Interviewer: Which surface does the binder cover? The target is a NadR/Ttd14 AAA domain-containing protein from Alphaproteobacteria, and the design is a 92-residue minibinder.

Target sequence: MIMHADNLFIITGGPGAGKTTLLEAASAAGIRVGQEAARAIIQSQTAIDGPAVHWRDKALFAELMLDRDIQTFQALSASSEAALNDRGIPDLVAYARMFPLAYDAHFRRAAELYRYNPIVFFAPPWREIFVTDAERIEGWEHAVSVYAPMRDVYAELGYRIVELPKVPVAERLAFVRDVIANA

Starting binder: MSREKKRALEEAAEAIVAVLRDIIENSTDIPDEEREYLRQQLRELQSIYRRFRRLAAADDDSDDNAALNAVADELKDKLLEIFDEYLDTFKD

The two are predicted to dock like this:
């Protein structure tokens, strides 16, 4: 039975994209935020010398991430108040495609079962990492194809990607709030 | 391979190398084992990138250079692996 959380919006994106700053601003403004699992798992596993980190056991790490993402989905979907989720189960489908896991069908099943709001906010990488002049715009478009698989996964699952504008965080937050209010 | 595509891959690879070096050298809150894993990832990326650079320099910009196309795909795959592993680890 498909579980729909229309109040729960994924925000995802690449490194250096300013996503953490935006999520901190959203939380300060009273928007509920579902935290991504990866760093918390690394901390807890490191504390017990555990194997479930991506440099020791990618499959076990992925299983813990999936379980936490499902728990966060269930917790935040329990009320109708809007929430932003720092990544989501579809990002784990993309992760599973990049690494040779012995079994990975359940990631896609989870992404089909636990359904966020169809609108997904995508935070594009900061230009300071990837250059800014006109000749480099074509280079940037080719480099962006590096993370096309993540966008492909979201599209295959029926989500609509909305790119966050490259503006100061207060304006990004206003954009996000406006999209949420009209959804 | 067109000159534009070669340049795009060079720019992406150099950007990720710079990010990894910064994390390896300057991050104070990642475990030592994770830091060493990142060093390994950087060495692997740089090895693929050197091969790409050599083949790209010898290429006549045609689309039928199978060796260059193969290493370019290997480079893209490695960049994506690093990108996916570290999507939230490294903040502005």

Designer: The binder's third helix and tail run from a hydrophobic patch around target Met98 and Phe99 to the glycine-rich stretch at Gly14 to Thr20. Its second helix lies against target Trp55, and its first reaches target Ile129, Phe130 and His142. All the structures and outcomes here are computed predictions, with no experiment behind them.

Interviewer: The first round pairs E34V+D88I. How does it fare?

Designer: The pair is predicted to be deleterious. In the parent, binder Glu34 on helix 2 forms a salt bridge with target Arg39, and binder Asp88 on helix 3 pairs with target Lys19 and Arg87. Both charges disappear, but the variant has no reliable pose, and neither mutation can be blamed alone. The start remains the parent.

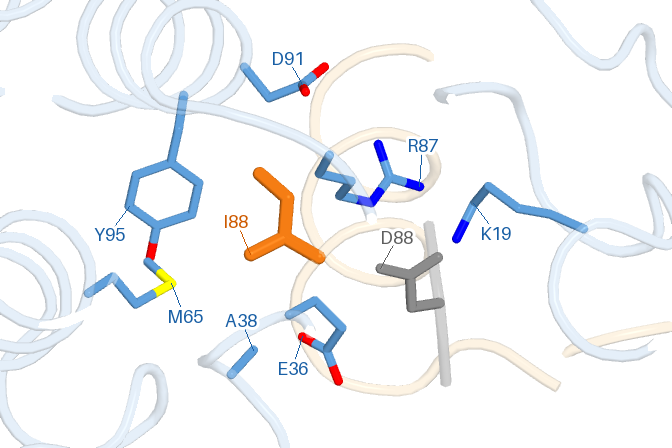
D88I, with the old side chain in gray, the new in orange, and target residues including Lys19, Met65 and Arg87 in blue. Here and below, any dashes link polar atoms that lie close in one sampled model; the text follows the consensus of the predictions, so the two can differ.

Interviewer: What about D88F by itself?

Designer: That is predicted to be beneficial, and it becomes the parent. Despite its salt bridges, the aspartate sits near the target's acidic Glu36 and Asp86. Phenylalanine instead rests against target Met65, Arg87, Asp91, Leu92 and Tyr95. Gaining nonpolar packing while relieving repulsion probably outweighs the lost charge pairs.

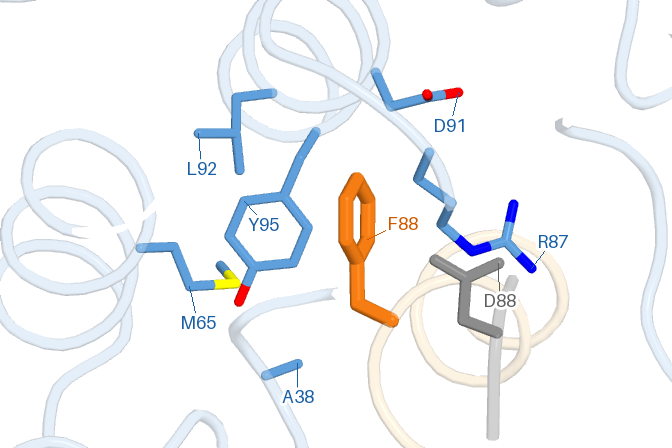
D88F among target Met65, Arg87, Asp91, Leu92 and Tyr95.

Interviewer: And reversing a charge on that helix, with E85K?

Designer: It is predicted to be deleterious, so the glutamate stays. Binder Glu85 only grazes target His54 and Lys58, while lysine reaches target Met98 and Phe99 and hydrogen-bonds to the Met98 backbone. However, helix 3 loses packing against target Tyr95, Val146 and Tyr147. A positive charge near target Lys58 may also be unfavorable.

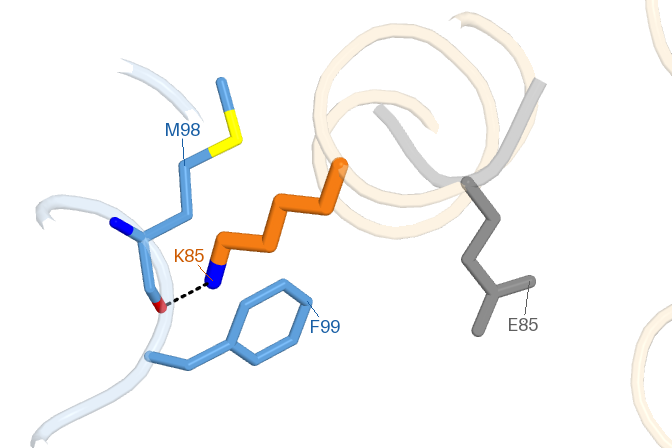
E85K beside target Met98 and Phe99.

Interviewer: What does F83Q do, also on helix 3?

Designer: This mutation is predicted to be beneficial and is carried forward. The phenylalanine lies against target Pro15, Trp140 and Tyr147. Glutamine meets target Phe130 and Val146 and hydrogen-bonds to the Val144 backbone, which a phenyl ring cannot do. The pose also shifts, bringing helix 1 onto target Trp140 and Val144, so the gain may extend beyond that bond.

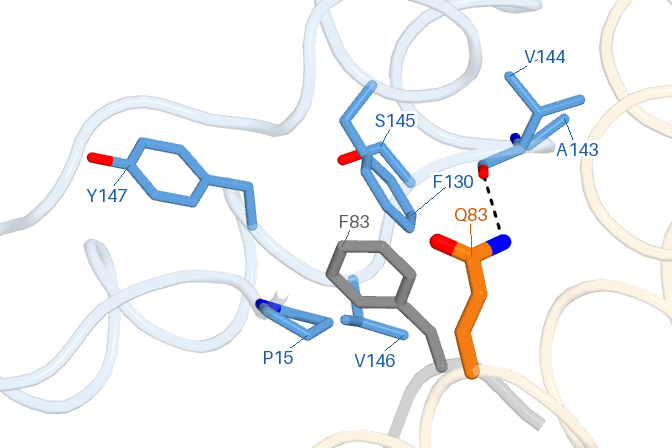
F83Q with target Pro15, Phe130, Val144, Val146 and Tyr147.

Interviewer: How does the binder's C-terminus respond to D92R?

Designer: The effect is predicted to be strongly deleterious. Binder Asp92 hydrogen-bonds to the backbone of target Gly18, Lys19 and Thr20, whereas arginine hardly reaches that stretch. Backbone amides in such glycine-rich motifs often cradle an anion, which would explain a preference for a short acidic side chain.

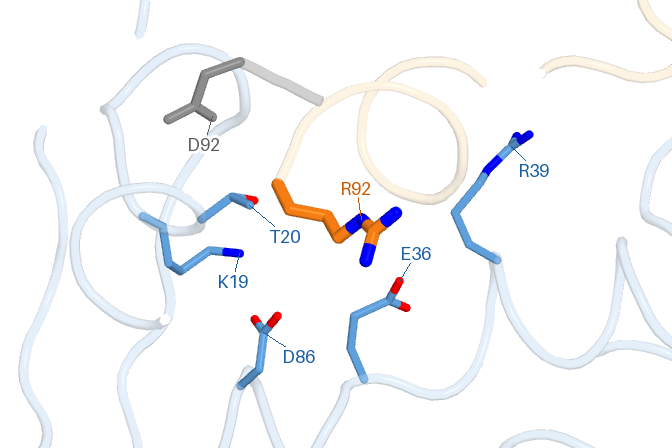
D92R near target Lys19, Thr20 and Glu36.

Interviewer: What happens with A8M+E81D?

Designer: Together they are predicted to be strongly deleterious, with no dependable placement of the binder. In the parent, Ala8 on helix 1 just brushes target Ile137, and Glu81 on helix 3 forms a salt bridge with target Lys58. Methionine might crowd the interface, or aspartate might fall short of its partner; this round cannot separate the two.

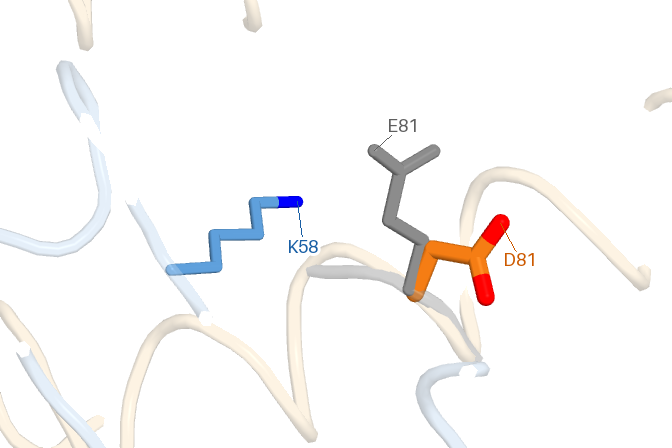
E81D and target Lys58.

Interviewer: And P31E+L87I?

Designer: That combination is predicted to be deleterious. Pro31, in a binder loop, touches target Ile42 and Thr46, and glutamate keeps only Thr46. On helix 3, isoleucine retains the leucine's packing against target Pro15 and Met150 but gives up that against Gly14, Arg87 and Val146. Either loss could matter, as could the reduced contact along helix 1.

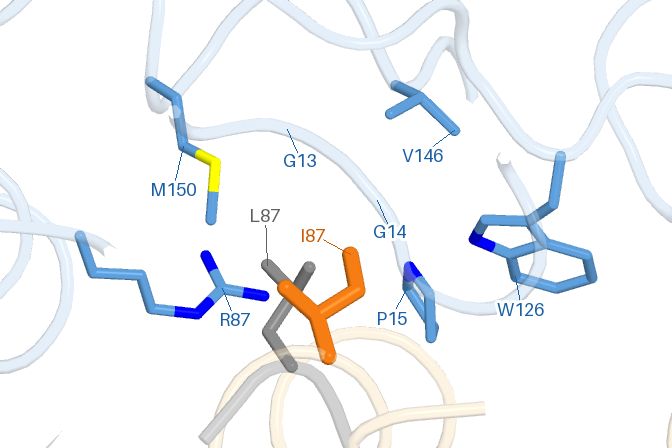
L87I surrounded by target Gly14, Pro15, Arg87, Val146 and Met150.

Interviewer: Where does Y37R+D92I land?

Designer: It is predicted to be strongly deleterious, and no trustworthy pose emerges. The variant removes binder Tyr37, which leans from helix 2 onto target His54 and Trp55, along with the aspartate at the glycine-rich stretch. The result fits the earlier D92R round, although losing the tyrosine may contribute too.

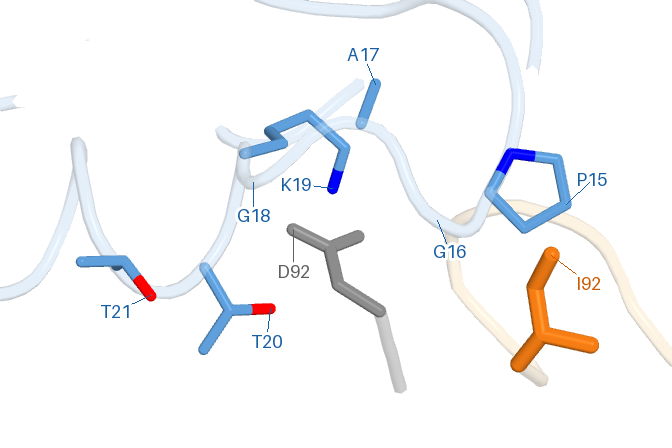
D92I beside the target stretch from Pro15 to Thr21.

Interviewer: What about K76L, earlier in helix 3?

Designer: Leucine there is predicted to be strongly deleterious. The parent's Lys76 lies against target Trp140 and Ala143. The variant cannot be placed with confidence, and those contacts alone do not explain so large an effect.

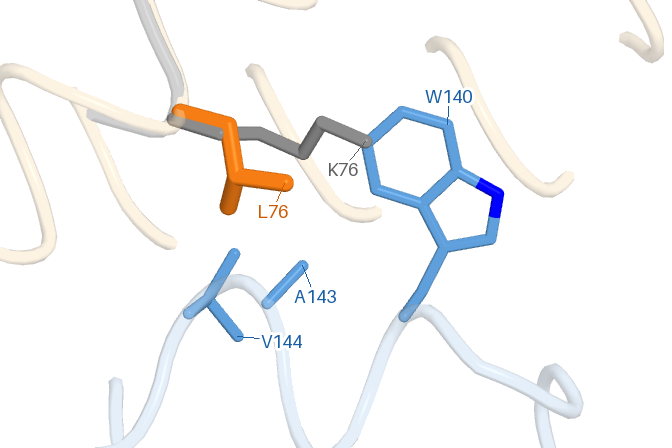
K76L with target Trp140, Ala143 and Val144.

Interviewer: E33P puts a proline in helix 2. What follows?

Designer: The change is predicted to be neutral, and the parent stays. Proline keeps the glutamate's contact with target Trp55 but loses its salt bridge to Arg56. That bridge may be worth little, or new hydrogen bonds from binder Glu34 and Glu85 to target His54 may compensate.

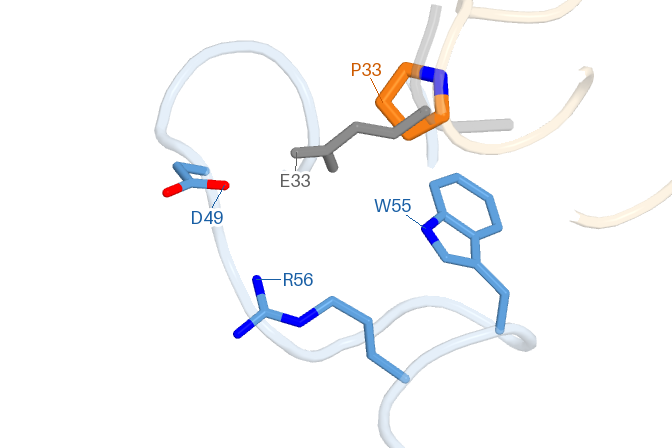
E33P near target Asp49, Trp55 and Arg56.

Interviewer: Back on helix 3, how does D84M compare?

Designer: Methionine is predicted to be beneficial, and it joins D88F and F83Q in the parent. The aspartate holds a charge against target Tyr95 and Met98. Methionine keeps those neighbors and extends to target Ala94, Phe99 and Val146. A flexible nonpolar chain plausibly suits this hydrophobic patch, where an acid would be costly to strip of water.

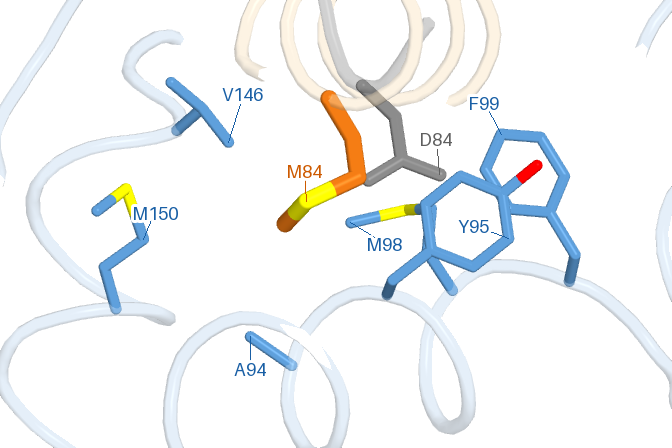
D84M among target Ala94, Tyr95, Met98, Phe99, Val146 and Met150.

Interviewer: And T89E, at the end of that helix?

Designer: It is predicted to be neutral and is not kept. Glutamate loses the threonine's packing against target His54 and Phe61, while the Ile42 contact and a backbone hydrogen bond to target Arg39 survive. That bond needs no particular side chain, which may explain the tolerance.

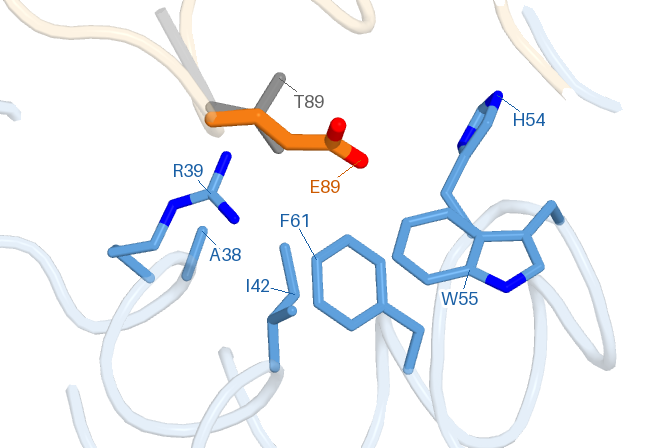
T89E with target Arg39, Ile42, His54 and Phe61.

Interviewer: What comes of L9I on helix 1?

Designer: This swap is also predicted to be neutral, so leucine remains. Both side chains rest on target Trp140, and the different branching seems unimportant.

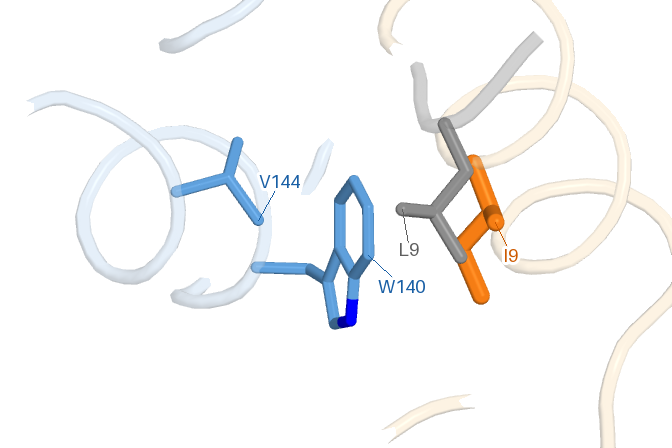
L9I beside target Trp140 and Val144.

Interviewer: How about E34K?

Designer: The reversal is predicted to be deleterious. Lysine still touches target Trp55, but the salt bridge with target Arg39 is gone, and binder Pro31 loses packing nearby. With position 34 changed alone, this suggests that its negative charge is useful, consistent with the first round.

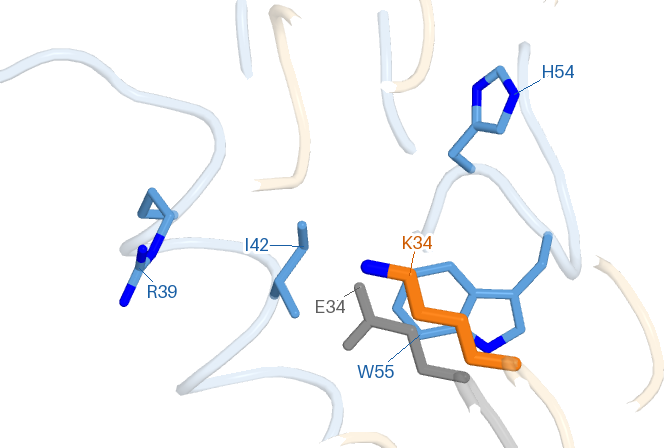
E34K near target Arg39 and Trp55.

Interviewer: What is the outcome for L9S+K76F?

Designer: The pair is predicted to be neutral, leaving the parent unchanged. Serine nearly loses touch with target Trp140, while phenylalanine keeps the lysine's contacts with target Trp140 and Val144 and adds His142. The effects could cancel or both be small. Lysine is evidently replaceable in this setting, so lost charge is not a sufficient explanation for K76L.

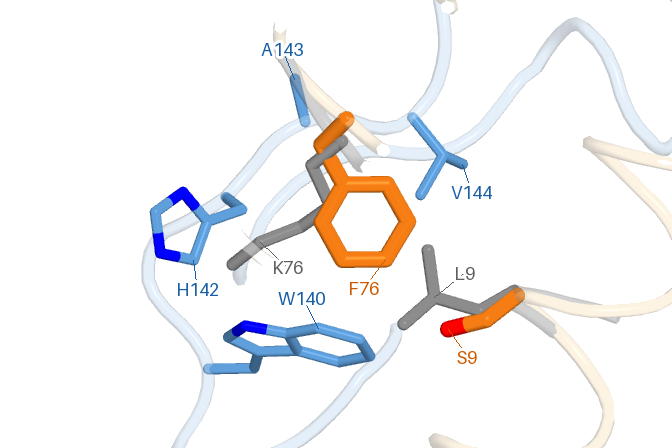
L9S+K76F with target Trp140, His142, Ala143 and Val144.

Interviewer: And for Y37T+Q83M?

Designer: These are predicted to be deleterious together. Threonine keeps target Trp55 but loses the tyrosine's contact with His54 and hydrogen bond to Lys58. Methionine packs against target Pro15, Phe130 and Val146, yet cannot reproduce the glutamine's hydrogen bonds to the Val144 and Val146 backbone. Lost polar contacts at either site could be responsible.

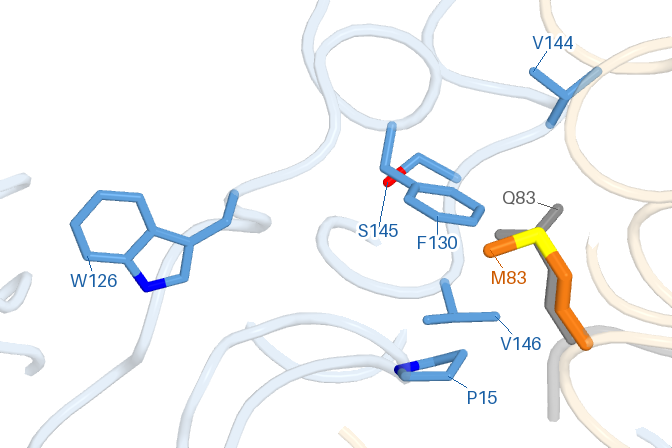
Q83M among target Pro15, Phe130, Val144 and Val146.

Interviewer: What does L87D do?

Designer: Aspartate is predicted to be neutral and is not adopted. Of the leucine's packing against target Gly14, Pro15, Arg87, Val146 and Met150, only Pro15 remains, alongside a backbone hydrogen bond to target Arg87. A large hydrophobic residue seems dispensable here, perhaps helped by new contacts elsewhere with target Trp126 and Phe130.

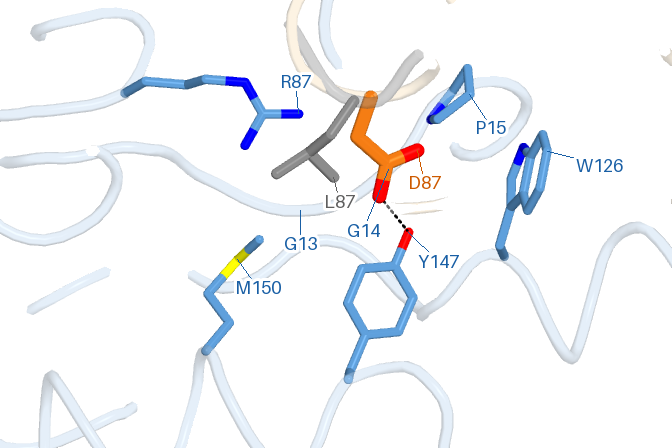
L87D beside target Gly14, Pro15, Arg87 and Met150.

Interviewer: How does L87A+F88I fare?

Designer: It is predicted to be beneficial and becomes the parent. Binder Ala87 sheds most of the leucine's packing, touching target Pro15 and making a backbone hydrogen bond to target Arg87. Binder Ile88 keeps target Met65 and Asp91 but loses Leu92 and Tyr95. Meanwhile, binder Phe90 gains contact with target Arg39, and binder Asp92 adds hydrogen bonds to the backbone of target Gly16 and Lys19. Smaller side chains may let the tail settle closer, though neither mutation can take the credit alone.

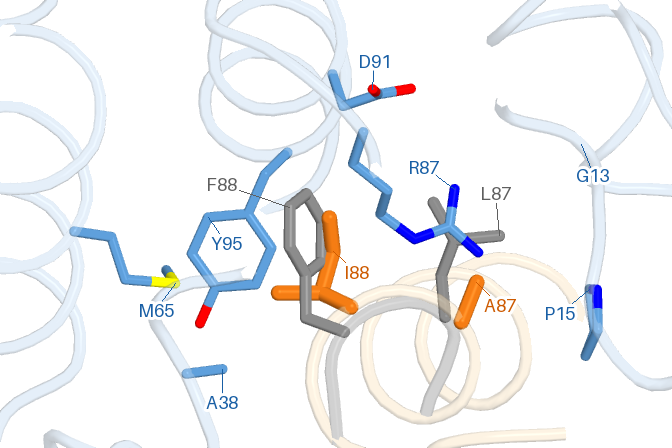
L87A+F88I with target Pro15, Met65, Arg87 and Asp91.

Interviewer: Which design is best overall?

Designer: The one carrying F83Q+D84M+L87A+D88I relative to the start. It is predicted to be far better than the starting binder, and its interface is modelled with confidence.

Final binder: MSREKKRALEEAAEAIVAVLRDIIENSTDIPDEEREYLRQQLRELQSIYRRFRRLAAADDDSDDNAALNAVADELKDKLLEIQMEYAITFKD

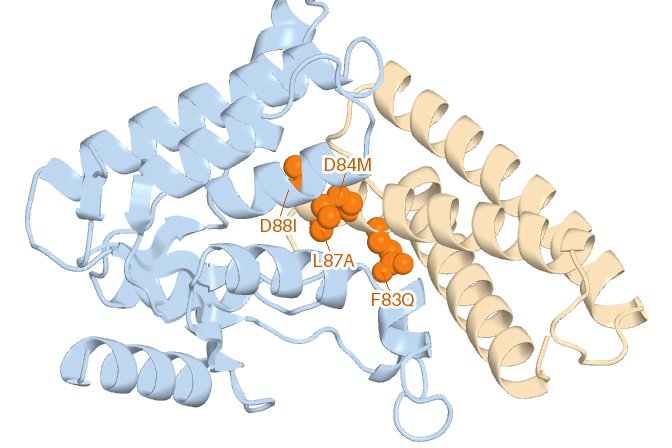
The whole final complex, with the target in pale blue, the binder in pale orange, and side chains that differ from the start as orange spheres.

Interviewer: So what does this target want from a binder?

Designer: The predictions favor an interface carried by helix 3 and the tail. On the binder, that means glutamine at 83 to hydrogen-bond with the target backbone at Val144 and Val146, methionine at 84 for the patch around target Tyr95 and Met98, and a nonpolar residue at 88 against target Met65. Position 87 can be small, and alanine there with isoleucine at 88 is the best pairing seen. At 92, they favor aspartate facing the backbone of target Gly16 to Thr20.

Helix 2 appears to add support through an acid at 34 opposite target Arg39, and possibly tyrosine at 37, which is never changed alone. Binder positions 9, 33 and 89 tolerate the substitutions seen here. The predictions argue against a positive charge at 34, 85 or 92, leucine at 76, and aspartate at 84 or 88.